Engineer: The target is a redoxin domain-containing protein from Actinomycetes, with this sequence: IRGLHCPVCRKQLSELDKRLTDLREAGVGRVVAVSMESAERSAQLVEQWHLDNLPVAHGLSEEAARDWGLHLSHAIKDGEPDVFNEPGMFVLDQDGTLFWSSVASMPFGRPAVDDLIAGLRFVQKHDYPARGAA

The starting antibody Fv, numbered sequentially along each chain, is: VH: EVQLVQSGAEVKKPGASVKVSCKASGYTFTNFIMYWVRQAPGQGLEWIGEIFPTFGAINFNEKFKSRATLTVDTSTSTAYLELSSLRSEDTAVYYCARDPENSYWGQGTLVTVSS VL: DIQMTQSPSSLSASVGDRVTITCKASQNVHGLLAWFQQKPGKAPKGLIYSANKLQSGVPSRFSGSGSGTDFTLTISSLQPEDFATYYCQQYGGQHFTFGQGTKVEIK

This is the structural model for those sequences.
């Protein structure tokens, strides 16, 4: 996620926090939100957004964000960090191998939670393999 | 096969810092979270925090008031816990552990804080 | 944080007995619950993950069940090597938390 300054991130994470059982039933283990935010801003984010269940990790490095293919942005207004990552979603197998990814350069155009759950149920039902590996 | 080997026991004075290492082998270090747990003598288990080696991202127990620092060195497949401003109540065995769904634990490191 | 409460705190049982240990969470952990065995002077050893899945190399006499907030570890036929303290751990919430432990004594 982009960080505390992002209302779209707030909406997405609030929905994920409420849908963890559905994700579990669709075959997902642990769901974690990750950002380049500081420990202090991440704690504020968790408190202000009432993320009672969804774990939030902080301190994503610029190097790691680039290695995972996330886009980075500079601040364009007050209240934004000097540099921060744009959204990405990564689904990993139990051995840590990438199964599904979605990367955006804008705060918009993220996978809807219902679509993610439906896709994961399809994968589970049909033993559908990872695509995009060519 | 999978092994987590921790650094040796430490004796520290109050106010000092300690850095415990956890060297991983037998698996792809960056593919799994590493978390830290401590156990005071005769007590239960207390979670300190976790690090995602691939992302370098951290999630930790706020009880440590930023006294805890979790880092990794991916070139040596080693995780580190540093705890500063030590108090006598920090006396415990400190464990590193791999993700609960793929559970392996280090042998533990006794840290004794005494004046 | 999610509080984990184990019952009983301790128990005594004979070899061959069926042993049941329960763990209650203060809120839904979404099935992300693990069970660990710890012998004196040793590191914990993982037994169960995802509430009911057996870790590799763990004997089949160990099993886990439960969902939501209520979870159970069962040892179907207690063996002498099962003398240990058992802990549940939730990893579904913001922070990991452990139960207080259940000491299992043989005889």
């Amino acid at each position: 996620i982009r960080g505390l300054h992002c209302p779209v991130c707030r909406k997405q994470l609030s929905e994920l926090d409420k849908r963890l059982t559905d994700l579990r039933e669709a075959g997902v283990g642990r769901v974690v939100a990750v950002s380049m935010e500081s420990a202090e801003r991440s704690a504020q984010l968790v408190e202000q957004w009432h993320l009672d269940n969804l774990p939030v990790a902080h301190g994503l490095s610029e190097e790691a964000a680039r290695d995972w293919g996330l886009h980075l942005s500079h601040a364009i207004k007050d209240g934004e960090p000097d540099v921060f990552n744009e959204p990405g979603m990564f689904v990993l197998d139990q051995d840590g191998t990438l199964f599904w990814s979605s990367v955006a350069s804008m705060p918009f155009g993220r996978p809807a939670v219902d679509d993610l759950i439906a896709g994961l149920r399809f994968v589970q039902k049909h033993d559908y393999p990872a695509r995009g590996a060519a | 096969e999978v092994q987590l080997v921790q650094s040796g026991a430490e004796v520290k004075k109050p106010g000092a810092s300690v850095k415990v290492s956890c060297k991983a082998s037998g698996y792809t270090f960056t593919n799994f979270i590493m978390y830290w747990v401590r156990q005071a003598p005769g007590q239960g288990l207390e979670w300190i925090g976790e690090i995602f080696p691939t992302f370098g991202a951290i999630n930790f127990n706020e009880k440590f008031k930023s006294r805890a620092t979790l880092t990794v060195d991916t070139s040596t497949s080693t995780a580190y816990l540093e705890l500063s401003s030590l108090r006598s109540e920090d006396t415990a065995v400190y464990y590193c552990a791999r993700d609960p769904e793929n559970s392996y634990w280090g042998q533990g490191t006794l840290v004794t804080v005494s004046s | 944080d999610i509080q984990m409460t184990q019952s009983p705190s301790s128990l005594s049982a004979s070899v061959g007995d069926r042993v049941t240990i329960t763990c209650k969470a203060s809120q839904n952990v979404h099935g992300l619950l693990a069970w660990f065995q710890q012998k004196p002077g040793k590191a914990p050893k993982g037994l169960i993950y995802s509430a009911n899945k057996l870790q590799s190399g763990v004997p089949s006499r160990f099993s886990g069940s439960g969902s939501g907030t209520d979870f159970t570890l069962t040892i179907s036929s207690l063996q002498p090597e099962d003398f240990a303290t058992y802990y549940c751990q939730q990893y579904g919430g913001q922070h990991f938390t452990f139960g207080q432990g259940t000491k299992v004594e043989i005889k």

Analyst: All structures and effects discussed here are a model's predictions, unverified by experiment.

Engineer: The first trial combines heavy G56->T in CDR-H2 with heavy E101->Q in CDR-H3. The glycine grazes target H58 and G59, and the glutamate grazes target G29 and Q94. What happens?

Analyst: The pair is predicted to be neutral. Both contacts stay marginal, with the threonine also brushing target S61, so the starting design remains the reference.

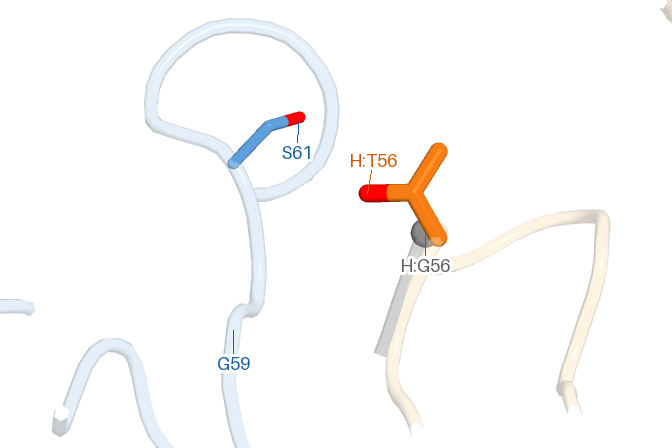
Heavy G56->T near target G59 and S61, with the old side chain in gray, the new one in orange and target residues in blue. In every panel, a dashed line is a polar contact in that particular model; the text counts only contacts that most of the models share.

Engineer: Heavy F52, in CDR-H2, rests against target V32 and A57. What does heavy F52->V do?

Analyst: Predicted affinity is far lower, and the model finds no reliable binding arrangement. Valine is hydrophobic too, but probably too short to cover the surface that the ring does.

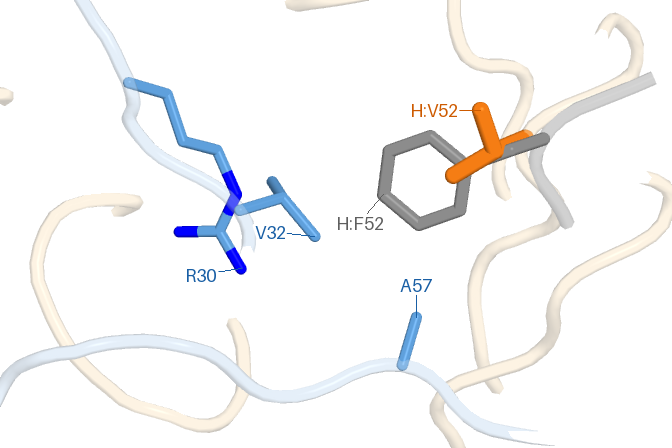
Heavy F52->V beside target R30, V32 and A57.

Engineer: And heavy F52->D, at that same contact with target V32 and A57?

Analyst: It is predicted to bind much worse, again without a dependable complex. Aspartate gives up the ring and puts a charge against nonpolar side chains. Both results suggest a need for hydrophobic bulk.

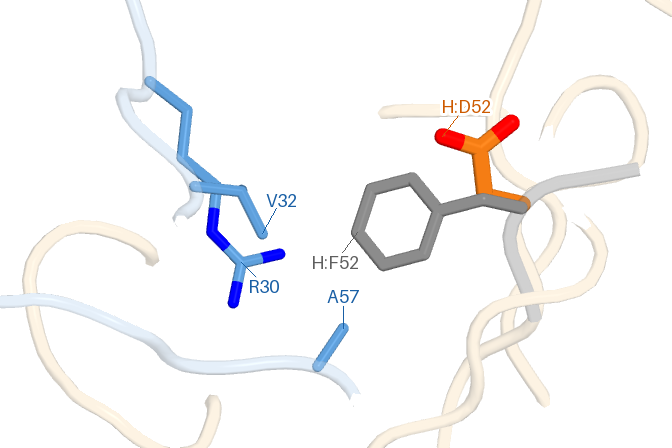
Heavy F52->D with target R30, V32 and A57.

Engineer: Next come heavy F32->L and heavy F55->Y. The first phenylalanine, in CDR-H1, skims target Q94 and D95. The second, in CDR-H2, lies against target V34, L60 and W68.

Analyst: Predicted binding is reduced. The leucine contacts target D95, and the tyrosine keeps the ring's partners. Heavy E101 gains a backbone hydrogen bond with target Q94, while light Q94 loses one with target N53. A hydroxyl may suit that hydrophobic patch poorly, but this trial cannot separate the substitutions.

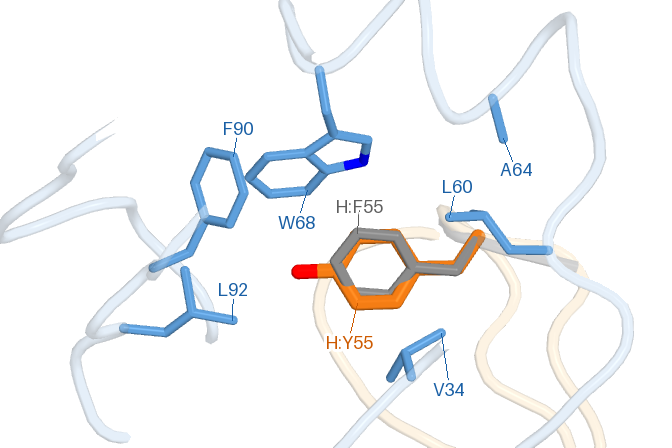
Heavy F55->Y among target V34, L60, A64, W68, F90 and L92.

Engineer: Heavy N31, in CDR-H1, touches target D95 and G96 and hydrogen-bonds to the D95 backbone. How does heavy N31->L fare?

Analyst: It is predicted to be deleterious. Only the contact with target G96 survives. Leucine's side chain cannot hydrogen-bond, so the likely cost is a polar interaction lost and not replaced.

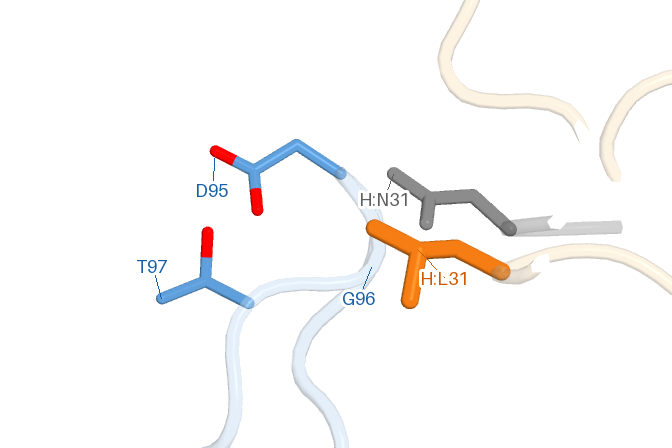
Heavy N31->L next to target D95, G96 and T97.

Engineer: What about heavy T54->A with light Y91->L? The threonine, in CDR-H2, touches target W68, and the tyrosine, in CDR-L3, has a backbone hydrogen bond with target R30.

Analyst: That design is predicted to bind worse. Alanine still touches target W68, and leucine meets target R30 without the hydrogen bond. Heavy F55 gains a backbone bond with target S61, but heavy N31 and light Q94 lose their bonds to target D95 and N53, and light L32 leaves target R30. The interface seems to shift broadly, and either substitution could be responsible.

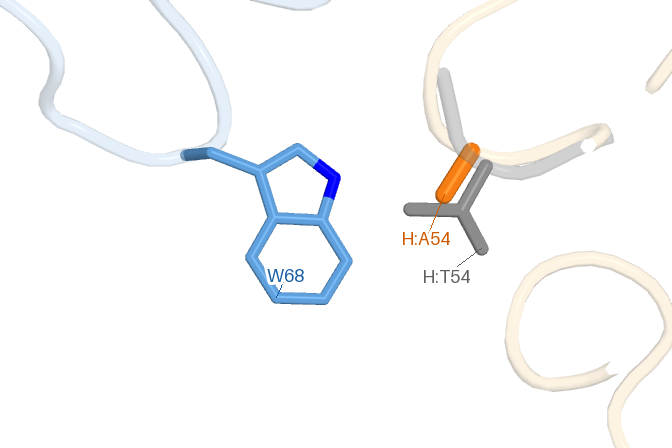
Heavy T54->A beside target W68.

Engineer: Now heavy T54->I, at the target W68 contact, comes with light G93->K. That CDR-L3 glycine lies just within reach of target R30, N53 and P55.

Analyst: Predicted binding is essentially unchanged. Isoleucine keeps the tryptophan contact. Lysine hydrogen-bonds to target N53 and the D52 backbone, and light H30 also bonds to N53. However, light Q94 loses its hold on target V46 and N53, and heavy A57 parts from target A57. Gains and losses may cancel.

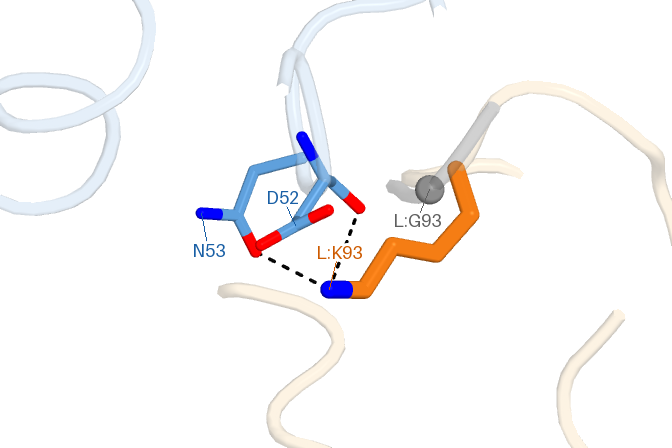
Light G93->K with target D52 and N53.

Engineer: Light L32, in CDR-L1, nestles against target R24, G29 and R30. What comes of light L32->Q?

Analyst: Predicted affinity is much lower, with no trustworthy placement of the antibody. Arginines have nonpolar stems beneath their charged tips, and leucine probably fits against those better than a polar amide does.

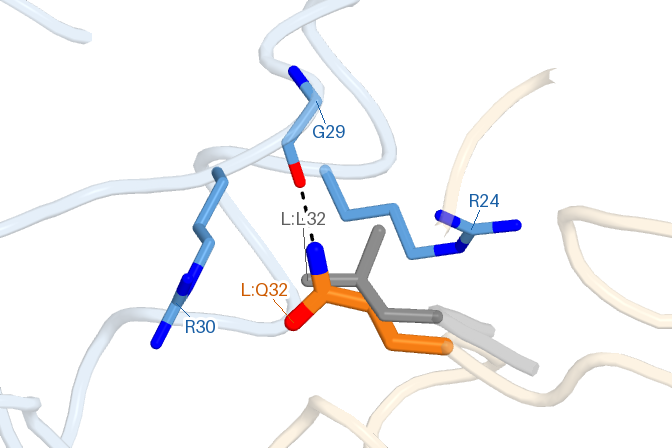
Light L32->Q near target R24, G29 and R30.

Engineer: Take heavy N31->R with light G93->T. They replace the asparagine bonded to the target D95 backbone and the glycine near target R30, N53 and P55.

Analyst: Together they are predicted to be neutral. Arginine keeps the target G96 contact and hydrogen-bonds to target T97 instead, while threonine leans on target N53. Unlike leucine, arginine may make up for the lost bond, though its effect isn't isolated.

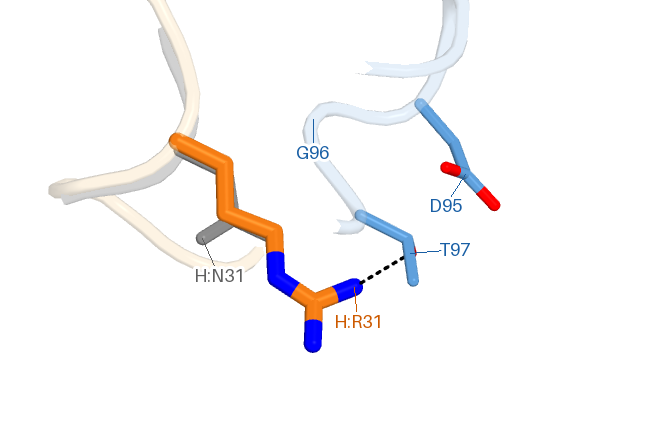
Heavy N31->R alongside target D95, G96 and T97.

Engineer: How about heavy T54->L plus heavy A57->T? These CDR-H2 residues touch target W68 and target A57, respectively.

Analyst: The combination is predicted to be strongly deleterious, and no convincing complex emerges. Both side chains grow, so crowding is plausible. Isoleucine was tolerated at heavy 54, which casts some suspicion on heavy 57, but leucine's different shape could also matter.

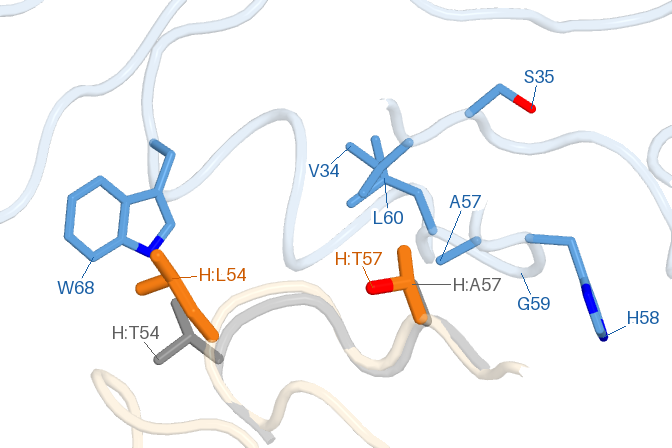
Heavy A57->T and T54->L with target V34, S35, A57, H58, G59, L60 and W68.

Engineer: Light G31, in CDR-L1, makes only glancing contact with target R24. What is the effect of light G31->T?

Analyst: Predicted binding is sharply reduced, and the docking becomes uncertain. So faint a contact doesn't explain this. The loop may need glycine's backbone freedom, or lack room for a branched side chain.

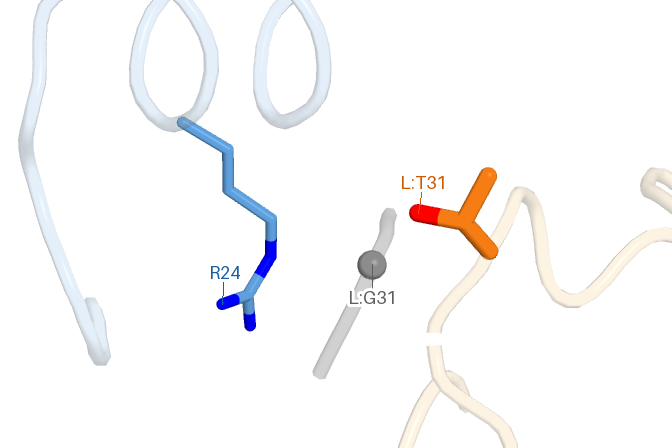
Light G31->T beside target R24.

Engineer: The next trial pairs heavy E101->D with light F96->W. The glutamate sits at the fringe of target G29 and Q94, and the phenylalanine, in CDR-L3, presses against target R30.

Analyst: It is predicted to bind far worse, with no well-defined complex. The larger ring might crowd target R30, although the shorter acid cannot be ruled out as the cause.

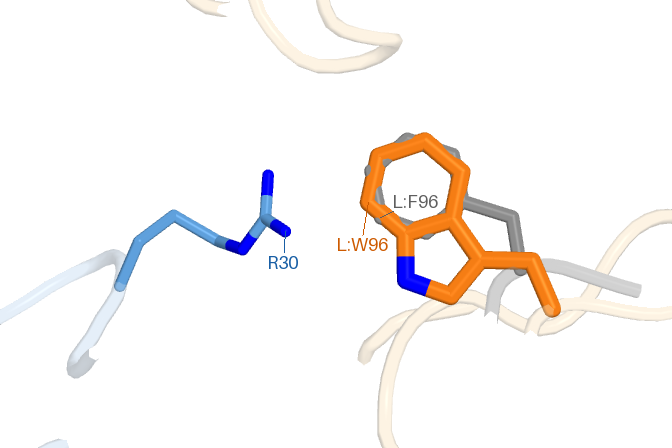
Light F96->W next to target R30.

Engineer: What does heavy F32->L do alone, where the ring skims target Q94 and D95?

Analyst: Predicted affinity is about the same. Leucine settles against target D95 to no evident advantage. This points to heavy F55->Y as the likelier liability in their earlier pairing.

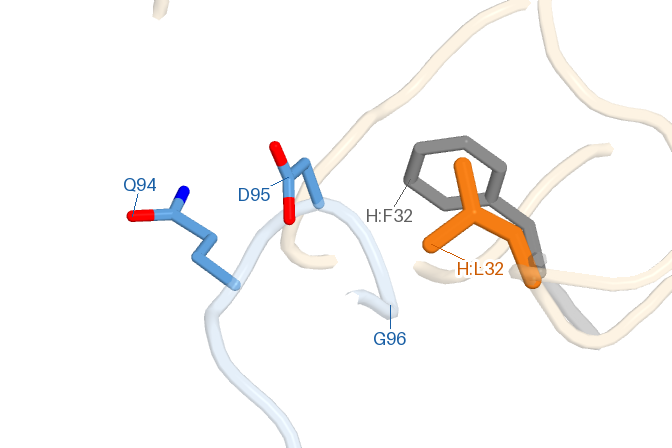
Heavy F32->L near target Q94, D95 and G96.

Engineer: Consider heavy N31->K with heavy F55->L. In the reference, the asparagine contacts target D95 and G96, and the phenylalanine covers target V34, L60 and W68.

Analyst: Predicted binding is improved, and this becomes the reference. Lysine touches target G96 and hydrogen-bonds to T97. Leucine keeps the hydrophobic partners and adds a backbone-to-backbone hydrogen bond with target S61. Light Q94 also trades packing against target V46 for N53. Heavy 31 stays polar and heavy 55 nonpolar, which probably suits both sites, but neither substitution can take sole credit.

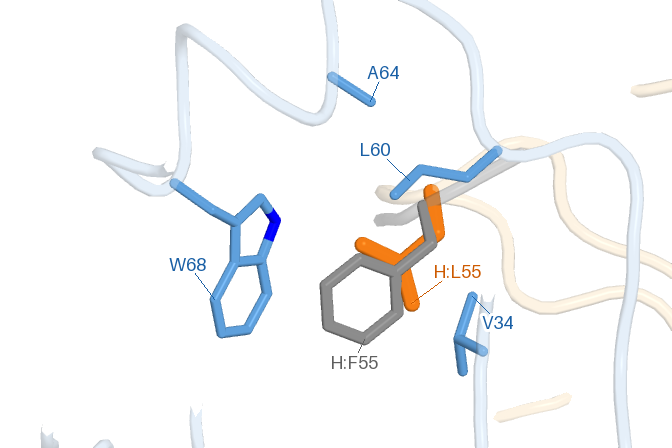
Heavy F55->L among target V34, L60, A64 and W68.

Engineer: On this new reference, heavy F52 still lies against target V32 and A57. How does heavy F52->V fare here?

Analyst: It is again predicted to bind far worse, with no credible arrangement. The nearby leucine evidently doesn't make up for the missing ring.

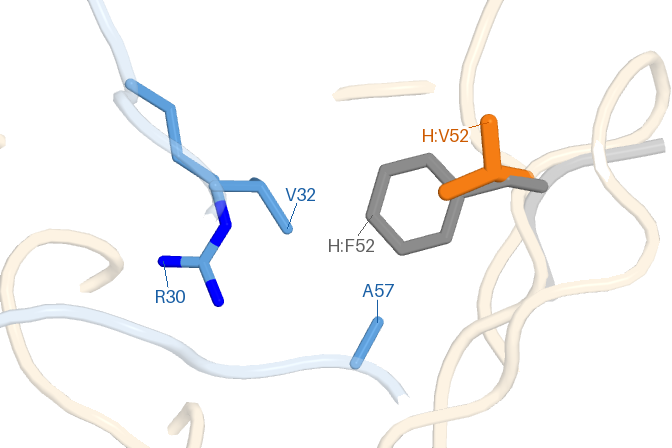
Heavy F52->V on the updated reference, with target R30, V32 and A57.

Engineer: And heavy T54->S, where the threonine touches target W68?

Analyst: It is predicted to be beneficial and is carried into the reference. Serine keeps the same contact, so the contacts alone don't explain the gain. Dropping a methyl group while keeping the hydroxyl may ease the fit, though the earlier alanine and isoleucine designs suggest no simple size rule.

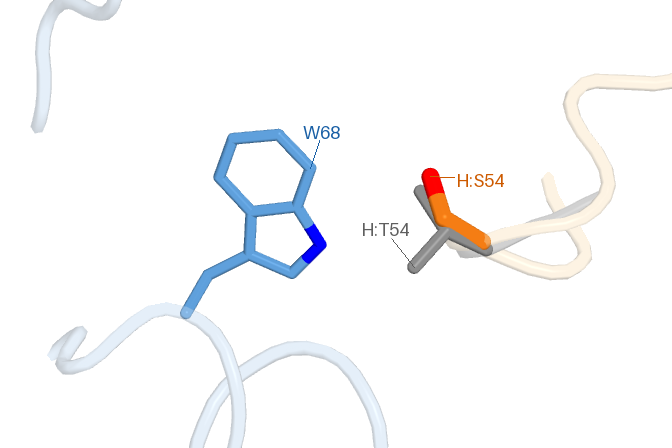
Heavy T54->S beside target W68.

Engineer: What about heavy D99->S with light S50->E? The aspartate, in CDR-H3, has no persistent target contact, and the serine, in CDR-L2, hydrogen-bonds to target R24.

Analyst: Predicted affinity is higher, making this the reference. Glutamate lies along target R24 and forms a salt bridge with it, while heavy S99 stays out of steady contact. Pairing opposite charges is the likeliest reason, especially with positive light K53 nearby, but an indirect contribution from heavy D99->S remains possible.

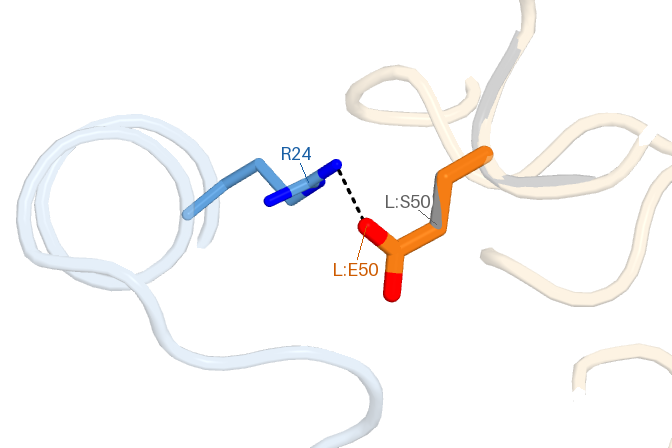
Light S50->E with target R24.

Engineer: Which design comes out best overall?

Analyst: That one, which is predicted to bind far better than the start, with a confidently modelled interface. It carries heavy N31->K, T54->S, F55->L and D99->S, plus light S50->E: VH: EVQLVQSGAEVKKPGASVKVSCKASGYTFTKFIMYWVRQAPGQGLEWIGEIFPSLGAINFNEKFKSRATLTVDTSTSTAYLELSSLRSEDTAVYYCARSPENSYWGQGTLVTVSS VL: DIQMTQSPSSLSASVGDRVTITCKASQNVHGLLAWFQQKPGKAPKGLIYEANKLQSGVPSRFSGSGSGTDFTLTISSLQPEDFATYYCQQYGGQHFTFGQGTKVEIK

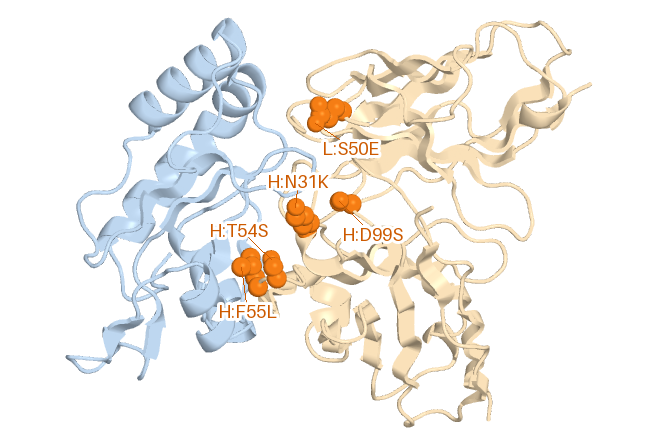
The whole final complex, with the target in pale blue, the binder in pale orange and side chains that differ from the start as orange spheres.

Engineer: So what does this target want from a binder?

Analyst: On the heavy chain, the predictions favor hydrophobic cover: phenylalanine at heavy 52 against target V32 and A57, and leucine at heavy 55 against target V34, L60 and W68. They also favor serine at heavy 54 and a hydrogen-bond donor at heavy 31, facing the target loop from D95 to T97.

Target R24 and R30 are met by acids, light E50 and heavy E50 respectively, and by nonpolar packing from light L32 and F96. Hydrogen bonds from heavy I58 to target H58, light N28 and H30 to target T21, and light Q94 to target N53 complete the main contacts, though no trial substitutes those residues.

The predictions argue against valine or aspartate at heavy 52, leucine at heavy 31, glutamine at light 32 and threonine in place of light G31. Tyrosine at heavy 55, leucine at light 91 and larger side chains at heavy 57 or light 96 also look risky, but that evidence comes only from paired substitutions.